Biochemist: The target is the probable Fe(2+)-trafficking protein of Salmonella paratyphi B, and the binder is an antibody Fv.

Target sequence: MSRTIFCTYLQRDAEGQDFQLYPGELGKRIYNEISKDAWAQWQHKQTMLINEKKLNMMNAEHRKLLEQEMVSFLFEGKDVHIEGYTPEDKK

Starting Fv: VH: QVQLQQSGPRLVRPSQTLSLTCAISGDSITSGRDRWSWIRQSPSRGLEWLGRTLILSKVYNDYAVSVKSRITVNPDTSRNQFTLQLNSVTPEDTALYYCARTHRISKSLAFDYWGQGTLVTVSS VL: QSALTQPASVSGSPGQSITISCTGTSSDVDKQSYVSWYQQHPDKAPKVLLYDLSKRPSGVSSRFSGSKSGNTASLTISGLQAEDQADYHCSSRNKVELLVFGGGTKLTVL

Backbone model:
């Protein structure tokens, strides 16, 4: 059964996640407030950030940076611009 | 500073399509931060939210139930503007029409910038 | 008919405090609902006074405050001034519509 939540990122009702994907209190907030569609948009942005900034996921500071970017993107209204990105259909 | 400038005809005949344009300056419709709405106001119904557009990786549109079958809100990224089309109008659609911006972090979906308003009369 | 009920009019004297109510069903204005308030002078577009129940945008006087109890949100204007004479609107989300407005309240300063 799909859940309908009010997605904080989209500011609209949308399909919520099936279960809590991210750990801890932040993960609970994401489960309650972030739709599948918004999470997919963050996942795409996350991949670009890792590649553009050459992040090493074994590095704790890089994981902390990525979490800070996630919070800014999903909840804080920051315009996380992806410099140099070209849509796949044009590469 | 952010300004919303409205344009469009002020007199529309019944059964025709009401079309209004909202031009944005001081902000970008593609910023991904803000939602762009149309709201109308009449003495009998007060303020009514009609619909909105939001541009992210794709375009999202939401429409009020009362006009859902007749309304289209379209962004025009090349001109930094968005439009309202309301089909099959009747005299009950006579109202003062506003465009407005919702800041993306407002939980109450507050409208922090408004256009100047366009009084549209639907009459033969 | 509006889903949010406001009194049609309210009046007060300069220097007094007044409160304007905005009442919905439990699904419209409840423990978790957020309300916005707008001021509208004649022939002008509405201007946001409060968002997220009680937060003031930059440039809005601290004389304007917001609160909620049960299904009723309240706008309080302290130190009433002549320029506060205007229409006041509340808005909220409900289960059916993304956004609904109250019917509006005309404030007269006597």

Where does the Fv sit?

Structural biologist: Along target residues F6 to R12, and against D37, Q41 and the region around E76. HC and LC mark the antibody's heavy and light chains, each numbered sequentially; unprefixed residues are the target's. All structures and binding effects here are computed and would need confirming by experiment.

Biochemist: Round one pairs HC L54F with HC R104I. HC L54 grazes L10, while HC R104 hydrogen-bonds to Q11 and the F73 backbone and rests on G77. Would this mature affinity?

Structural biologist: No, predicted affinity stays about flat, so the start remains the current lead. HC F54 still only grazes L10. HC I104 loses the F73 bond but keeps its backbone bond to Q11 and lies against Q11 and G77, which may compensate.

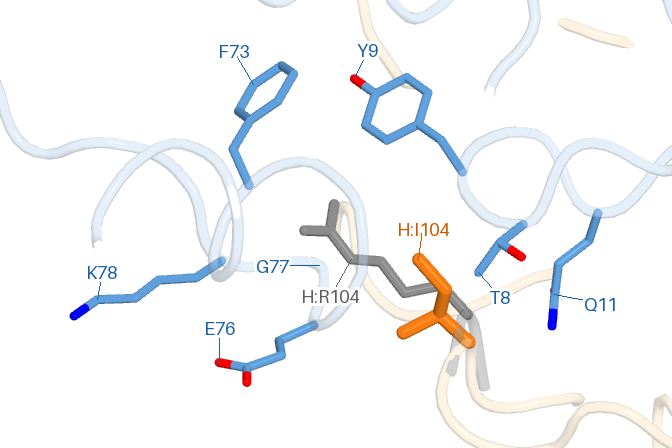
HC R104I near Q11, F73 and G77, with the old side chain gray, the new one orange and target residues blue. These views use one predicted model apiece and draw its polar contacts as dashes; the text counts only contacts that most of the models share.

Biochemist: HC G32 has no stable contact, HC S57 brushes Q41, and HC H103 brushes Q11. Would ordering HC G32I, HC S57G and HC H103D together give me a better binder?

Structural biologist: No, a worse one is predicted. The complex cannot be placed reliably, so contacts offer no explanation.

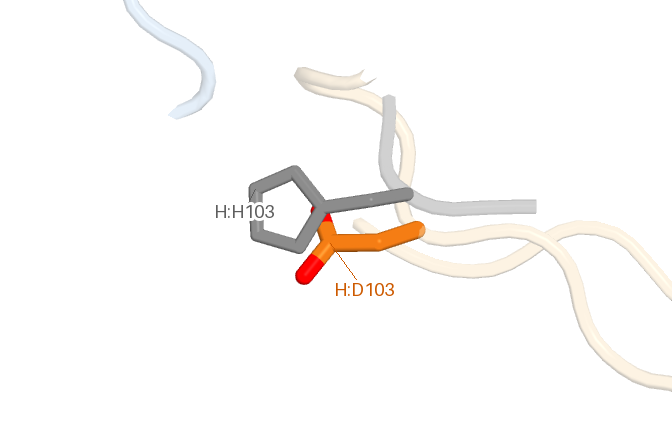
HC H103D, with no target residue close enough to draw.

Biochemist: LC K95 makes no lasting contact. Will the target be bound less tightly after LC K95S?

Structural biologist: No, about equally tightly in the model, and the mutation is set aside. The serine also makes no lasting contact, probably why it matters little.

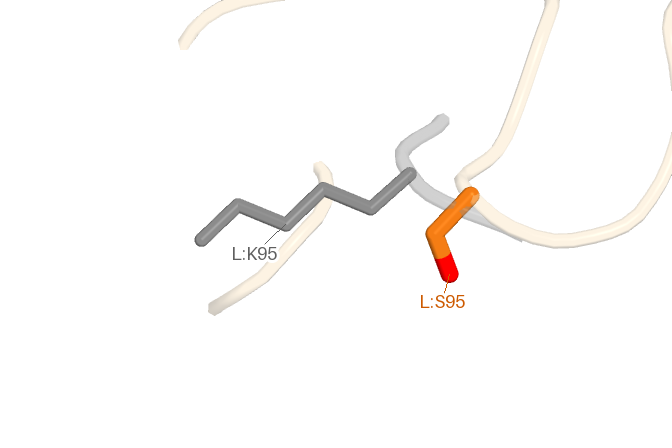
LC K95S, with no target residue in drawing range.

Biochemist: Consider HC R35Y, HC R104E and LC R93E. HC R35 hydrogen-bonds to Y9 and Q11, HC R104 contacts Q11, F73 and G77, and LC R93 leans on F6. Is binding raised, lowered or preserved?

Structural biologist: Predicted binding is sharply lowered, with no dependable pose. Replacing three contacting arginines, two with acids, plausibly disrupts both hydrogen bonding and charge balance.

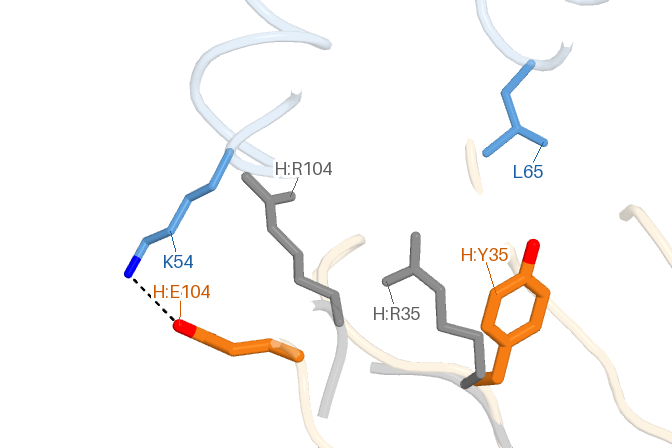
HC R104E and HC R35Y with K54 and L65, the old binder overlaid on the new pose.

Biochemist: HC R52 hydrogen-bonds to the L10 and Q11 backbone, close to the like-charged R12, and HC L109 rests on Q11. Does HC R52E with HC L109S gain or lose affinity?

Structural biologist: It loses a little predicted affinity. The Fv docks differently, and neither new residue holds a contact. Glutamate could attract R12, but cannot donate arginine's hydrogen bonds, which may matter more.

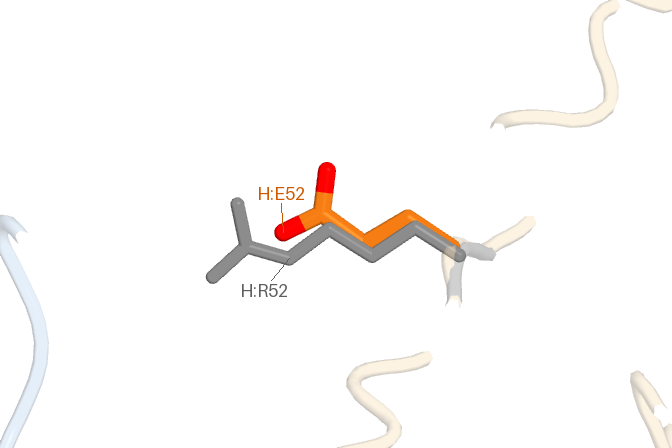
HC R52E, the old binder overlaid on the new pose, with no target residue in range.

Biochemist: HC L56 lies against Y9 and Q41, HC R104 meets Q11, F73 and G77, and the HC S106 backbone bonds to Q11. Would HC L56Y, HC R104S and HC S106K count as affinity-maturing?

Structural biologist: No, computed affinity is essentially flat. In a shifted pose, HC Y56 hydrogen-bonds to Y9 and touches L10, D37 and Q41, HC S104 bonds to the G77 backbone, and HC K106 meets E76. HC R35 loses its hydrogen bonds, perhaps cancelling those gains.

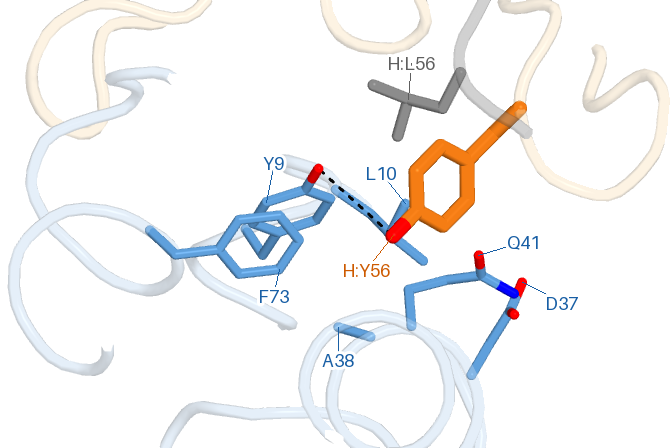
HC L56Y among Y9, L10, D37 and Q41.

Biochemist: HC S57 skims Q41, HC K58 forms a salt bridge with D37, and HC R104 still meets Q11, F73 and G77. Would HC S57G, HC K58F and HC R104I be a better binder to order?

Structural biologist: No, it is expected to be far worse. No reliable pose emerges; removing the bridging charge while loosening the loop with glycine could be responsible.

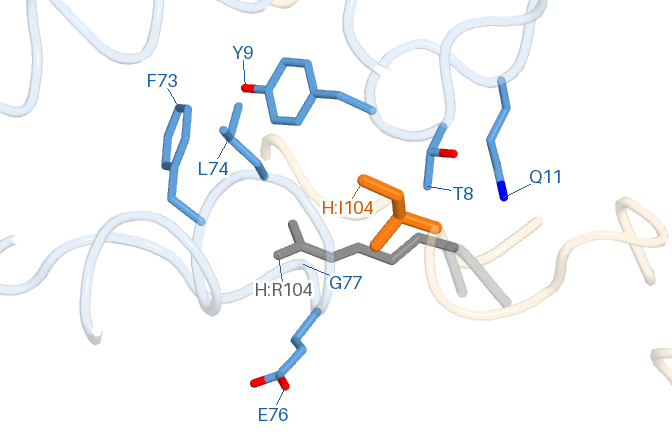
HC R104I beside Q11, F73, E76 and G77.

Biochemist: Next are HC K58E, HC Y60Q and LC K31L. HC K58 pairs with D37, HC Y60 lies on L10, R12 and D37 and hydrogen-bonds to D37 and Q41, and LC K31 has no regular partner. Is the target held less tightly?

Structural biologist: Yes, less tightly by prediction, and the placement is uncertain. Glutamate may repel D37, and glutamine lacks tyrosine's broad packing surface.

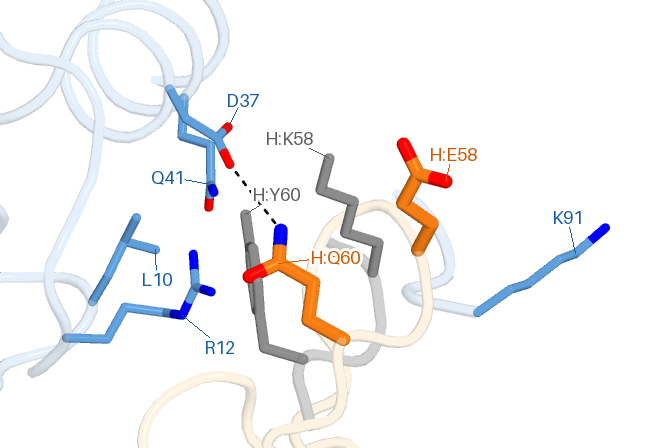
HC Y60Q and HC K58E with L10, R12, D37 and Q41.

Biochemist: Consider HC R104I, HC I105K and LC K95S. The arginine contacts Q11, F73 and G77, HC I105 rests on E76, and LC K95 is unengaged. What happens to binding?

Structural biologist: Modelled binding rises greatly, making this the current lead. The pose shifts: HC I104 keeps the backbone bond to Q11, both it and HC K105 press against E76, and LC S95 brushes D13. HC T30 reaches H81 and HC L56 reaches V80, while the HC K58 salt bridge goes. Lysine may suit the acidic E76, but no salt bridge appears there and no variant isolates that mutation.

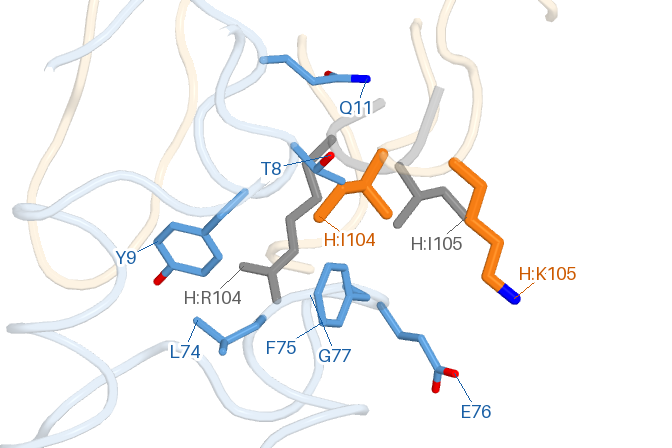
HC R104I and HC I105K near Q11, F75 and E76.

Biochemist: In this lead, HC L54 grazes L10 and the HC H103 backbone bonds to Q11. Explain whether HC L54F with HC H103D gains or loses affinity.

Structural biologist: It gains predicted affinity, and both mutations carry forward. HC D103 keeps the backbone bond, and HC F54 now sits against L10. Both appear in earlier rounds without a gain, so the shifted pose or different accompanying mutations may matter.

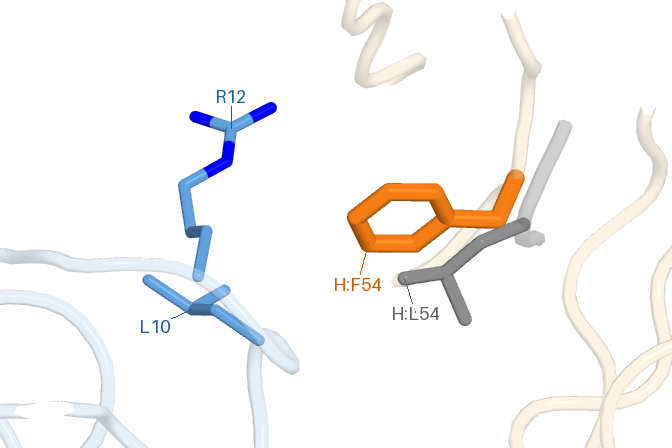
HC L54F beside L10 and R12.

Biochemist: HC F54 covers L10, HC S57 now hydrogen-bonds to Q41 and touches Y85, and HC T102 skims Q11. Would HC F54W, HC S57H and HC T102Y mature affinity?

Structural biologist: No, they severely erode computed affinity. Without a trustworthy pose, I can only suggest that three larger rings crowd the interface.

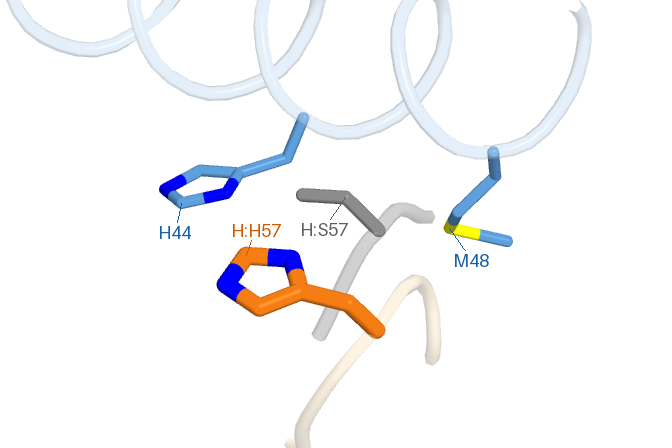
HC S57H with H44 and M48, the old binder overlaid on the new pose.

Biochemist: HC T30 and HC L56 bond to H81 through their backbones, the leucine also touches Y9 and V80, and HC Y60 engages L10, R12, D37 and Q41. Would ordering HC T30S, HC L56I and HC Y60H improve on the current lead?

Structural biologist: No, the prediction is a much worse binder. The pose shifts, HC S30 disengages, HC I56 lies on Y9 and F73, and HC H60 merely skims Y9, L10 and Q41. Histidine probably cannot match tyrosine's reach, though any of the three could contribute.

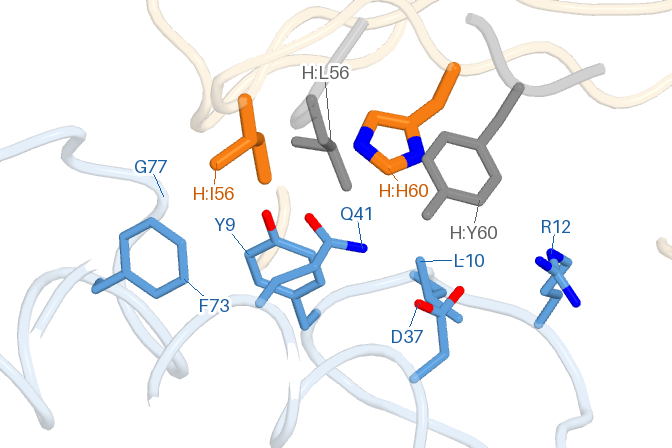
HC L56I and HC Y60H with Y9, L10, D37, Q41 and F73.

Biochemist: HC F54 sits on L10, and HC L56 contacts Y9, V80 and H81. Will binding be less tight after HC F54I and HC L56F?

Structural biologist: Yes, far less tight in the model. The Fv adopts another pose, with HC I54 brushing P23 and HC F56 against Y22, P23 and R63. Both remain hydrophobic, suggesting that shape matters here.

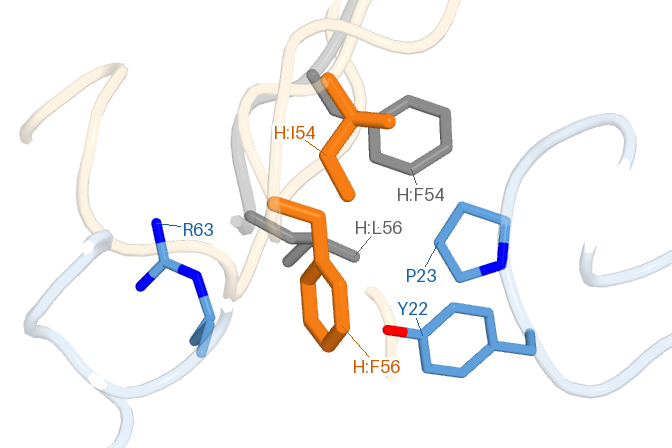
HC L56F and HC F54I with Y22, P23 and R63, the old binder overlaid on the new pose.

Biochemist: Consider HC I55Y, HC I104S and HC S106I. HC I55 grazes V80 and H81, the other two bond to Q11 through their backbones, and HC I104 also meets E76. Do they raise, lower or preserve binding?

Structural biologist: They lower predicted binding greatly, leaving no credible pose. Side chains influence loop shape, so even the backbone bonds to Q11 may suffer.

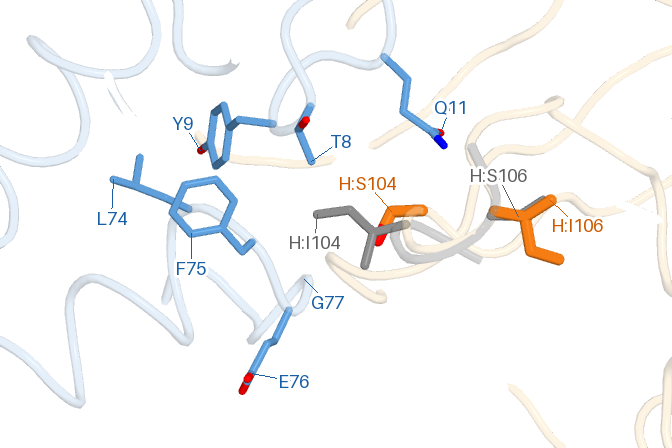
HC I104S and HC S106I near Q11 and E76.

Biochemist: HC D34 has no persistent target contact. Does HC D34S gain or lose affinity against the current lead?

Structural biologist: It gains modelled affinity and is kept. The serine has no persistent contact either, although HC V59 now meets E88. The effect seems indirect, perhaps through loop shape or reduced negative charge.

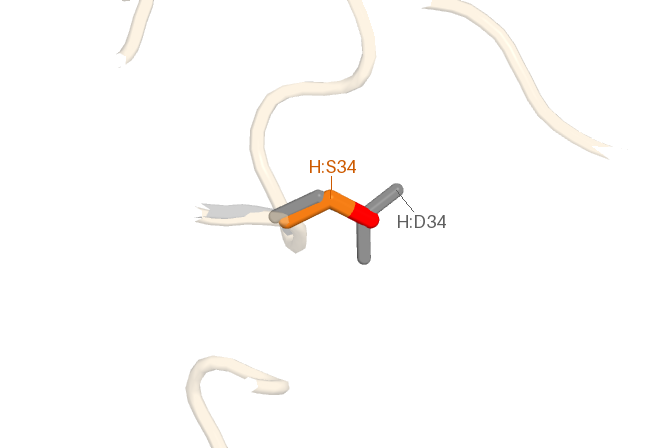
HC D34S, with no target residue near enough to show.

Biochemist: HC V59 touches E88, HC I104 contacts Q11 and E76, and LC D30 is unengaged. Would HC V59P, HC I104F and LC D30K be affinity-maturing?

Structural biologist: No, they erode predicted affinity. HC F104 keeps the same contacts and LC K30 brushes F6 and D13, but HC P59 leaves E88 and the backbone bonds to H81 disappear. Proline may distort HC CDR2.

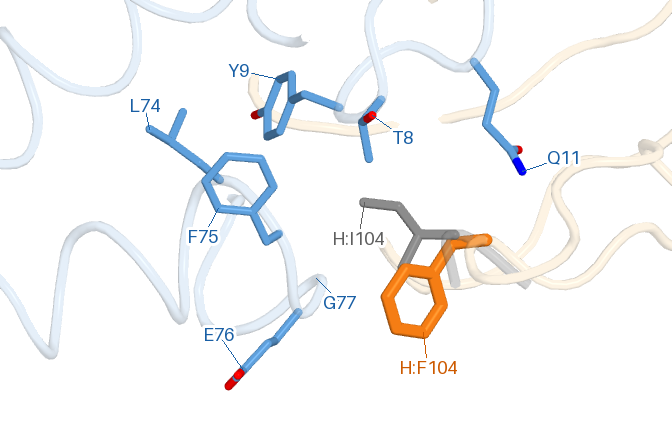
HC I104F beside Q11, F75 and E76.

Biochemist: HC K58 now only skims Y85, and the HC D103 backbone bonds to Q11. Would ordering HC K58E with HC D103L give me a better binder?

Structural biologist: No, a worse one is expected. HC E58 rests on P87 and HC L103 keeps the backbone bond, but HC R35 loses its bond to Q11 and HC V59 leaves E88. The target's acidic E88 and D89 may disfavor another glutamate, though the two mutations are not separated.

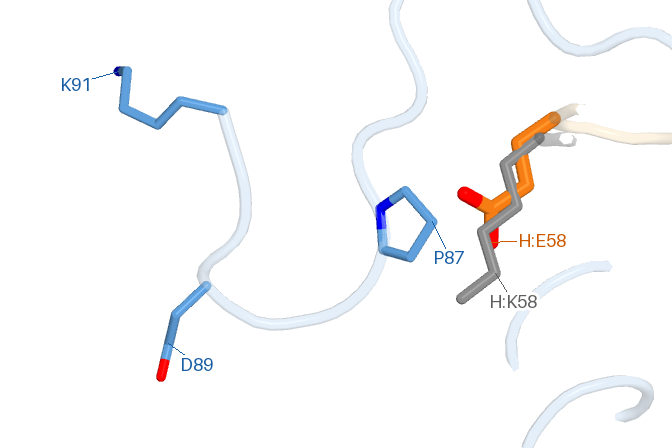
HC K58E near P87, D89 and K91.

Biochemist: Which design ranks best overall?

Structural biologist: The one carrying HC D34S, HC L54F, HC H103D, HC R104I, HC I105K and LC K95S. It is predicted to bind far better than the start, with a confidently modelled interface.

Final Fv: VH: QVQLQQSGPRLVRPSQTLSLTCAISGDSITSGRSRWSWIRQSPSRGLEWLGRTFILSKVYNDYAVSVKSRITVNPDTSRNQFTLQLNSVTPEDTALYYCARTDIKSKSLAFDYWGQGTLVTVSS VL: QSALTQPASVSGSPGQSITISCTGTSSDVDKQSYVSWYQQHPDKAPKVLLYDLSKRPSGVSSRFSGSKSGNTASLTISGLQAEDQADYHCSSRNSVELLVFGGGTKLTVL

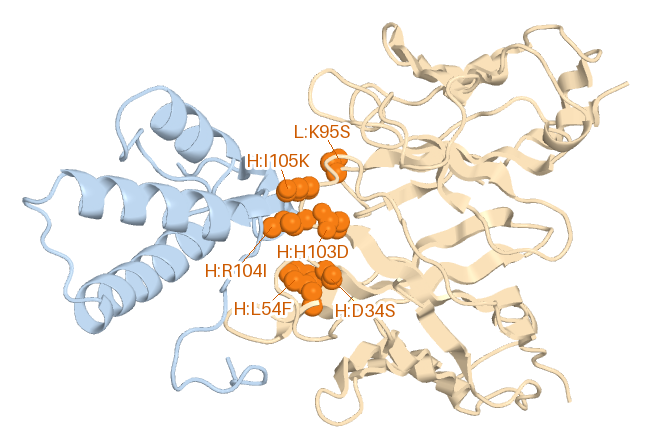
The whole final complex, target pale blue and binder pale orange, with side chains that differ from the start as orange spheres.

Biochemist: What does this target want from a binder?

Structural biologist: The predictions favor hydrogen bonds around Y9 to Q11, from arginines at HC 35 and HC 52 and from the HC CDR3 backbone, with HC D62 pairing with R12. They favor well-fitted packing nearby: phenylalanine at HC 54 on L10, leucine at HC 56 on Y9 and V80, and HC L109 and LC R93 on F6. Tyrosine at HC 60 reaches D37 and Q41, and a small serine at HC 57 also bonds to Q41. Facing E76, the favored pair is isoleucine and lysine at HC 104 and HC 105, and away from direct contact, serine outranks aspartate at HC 34.

They disfavor combinations that turn contacting arginines acidic, replace HC Y60, put glutamate at HC 58, or introduce glycine, proline or several bulky rings into HC CDR2. Those cautions come from grouped mutations, so each is less certain alone.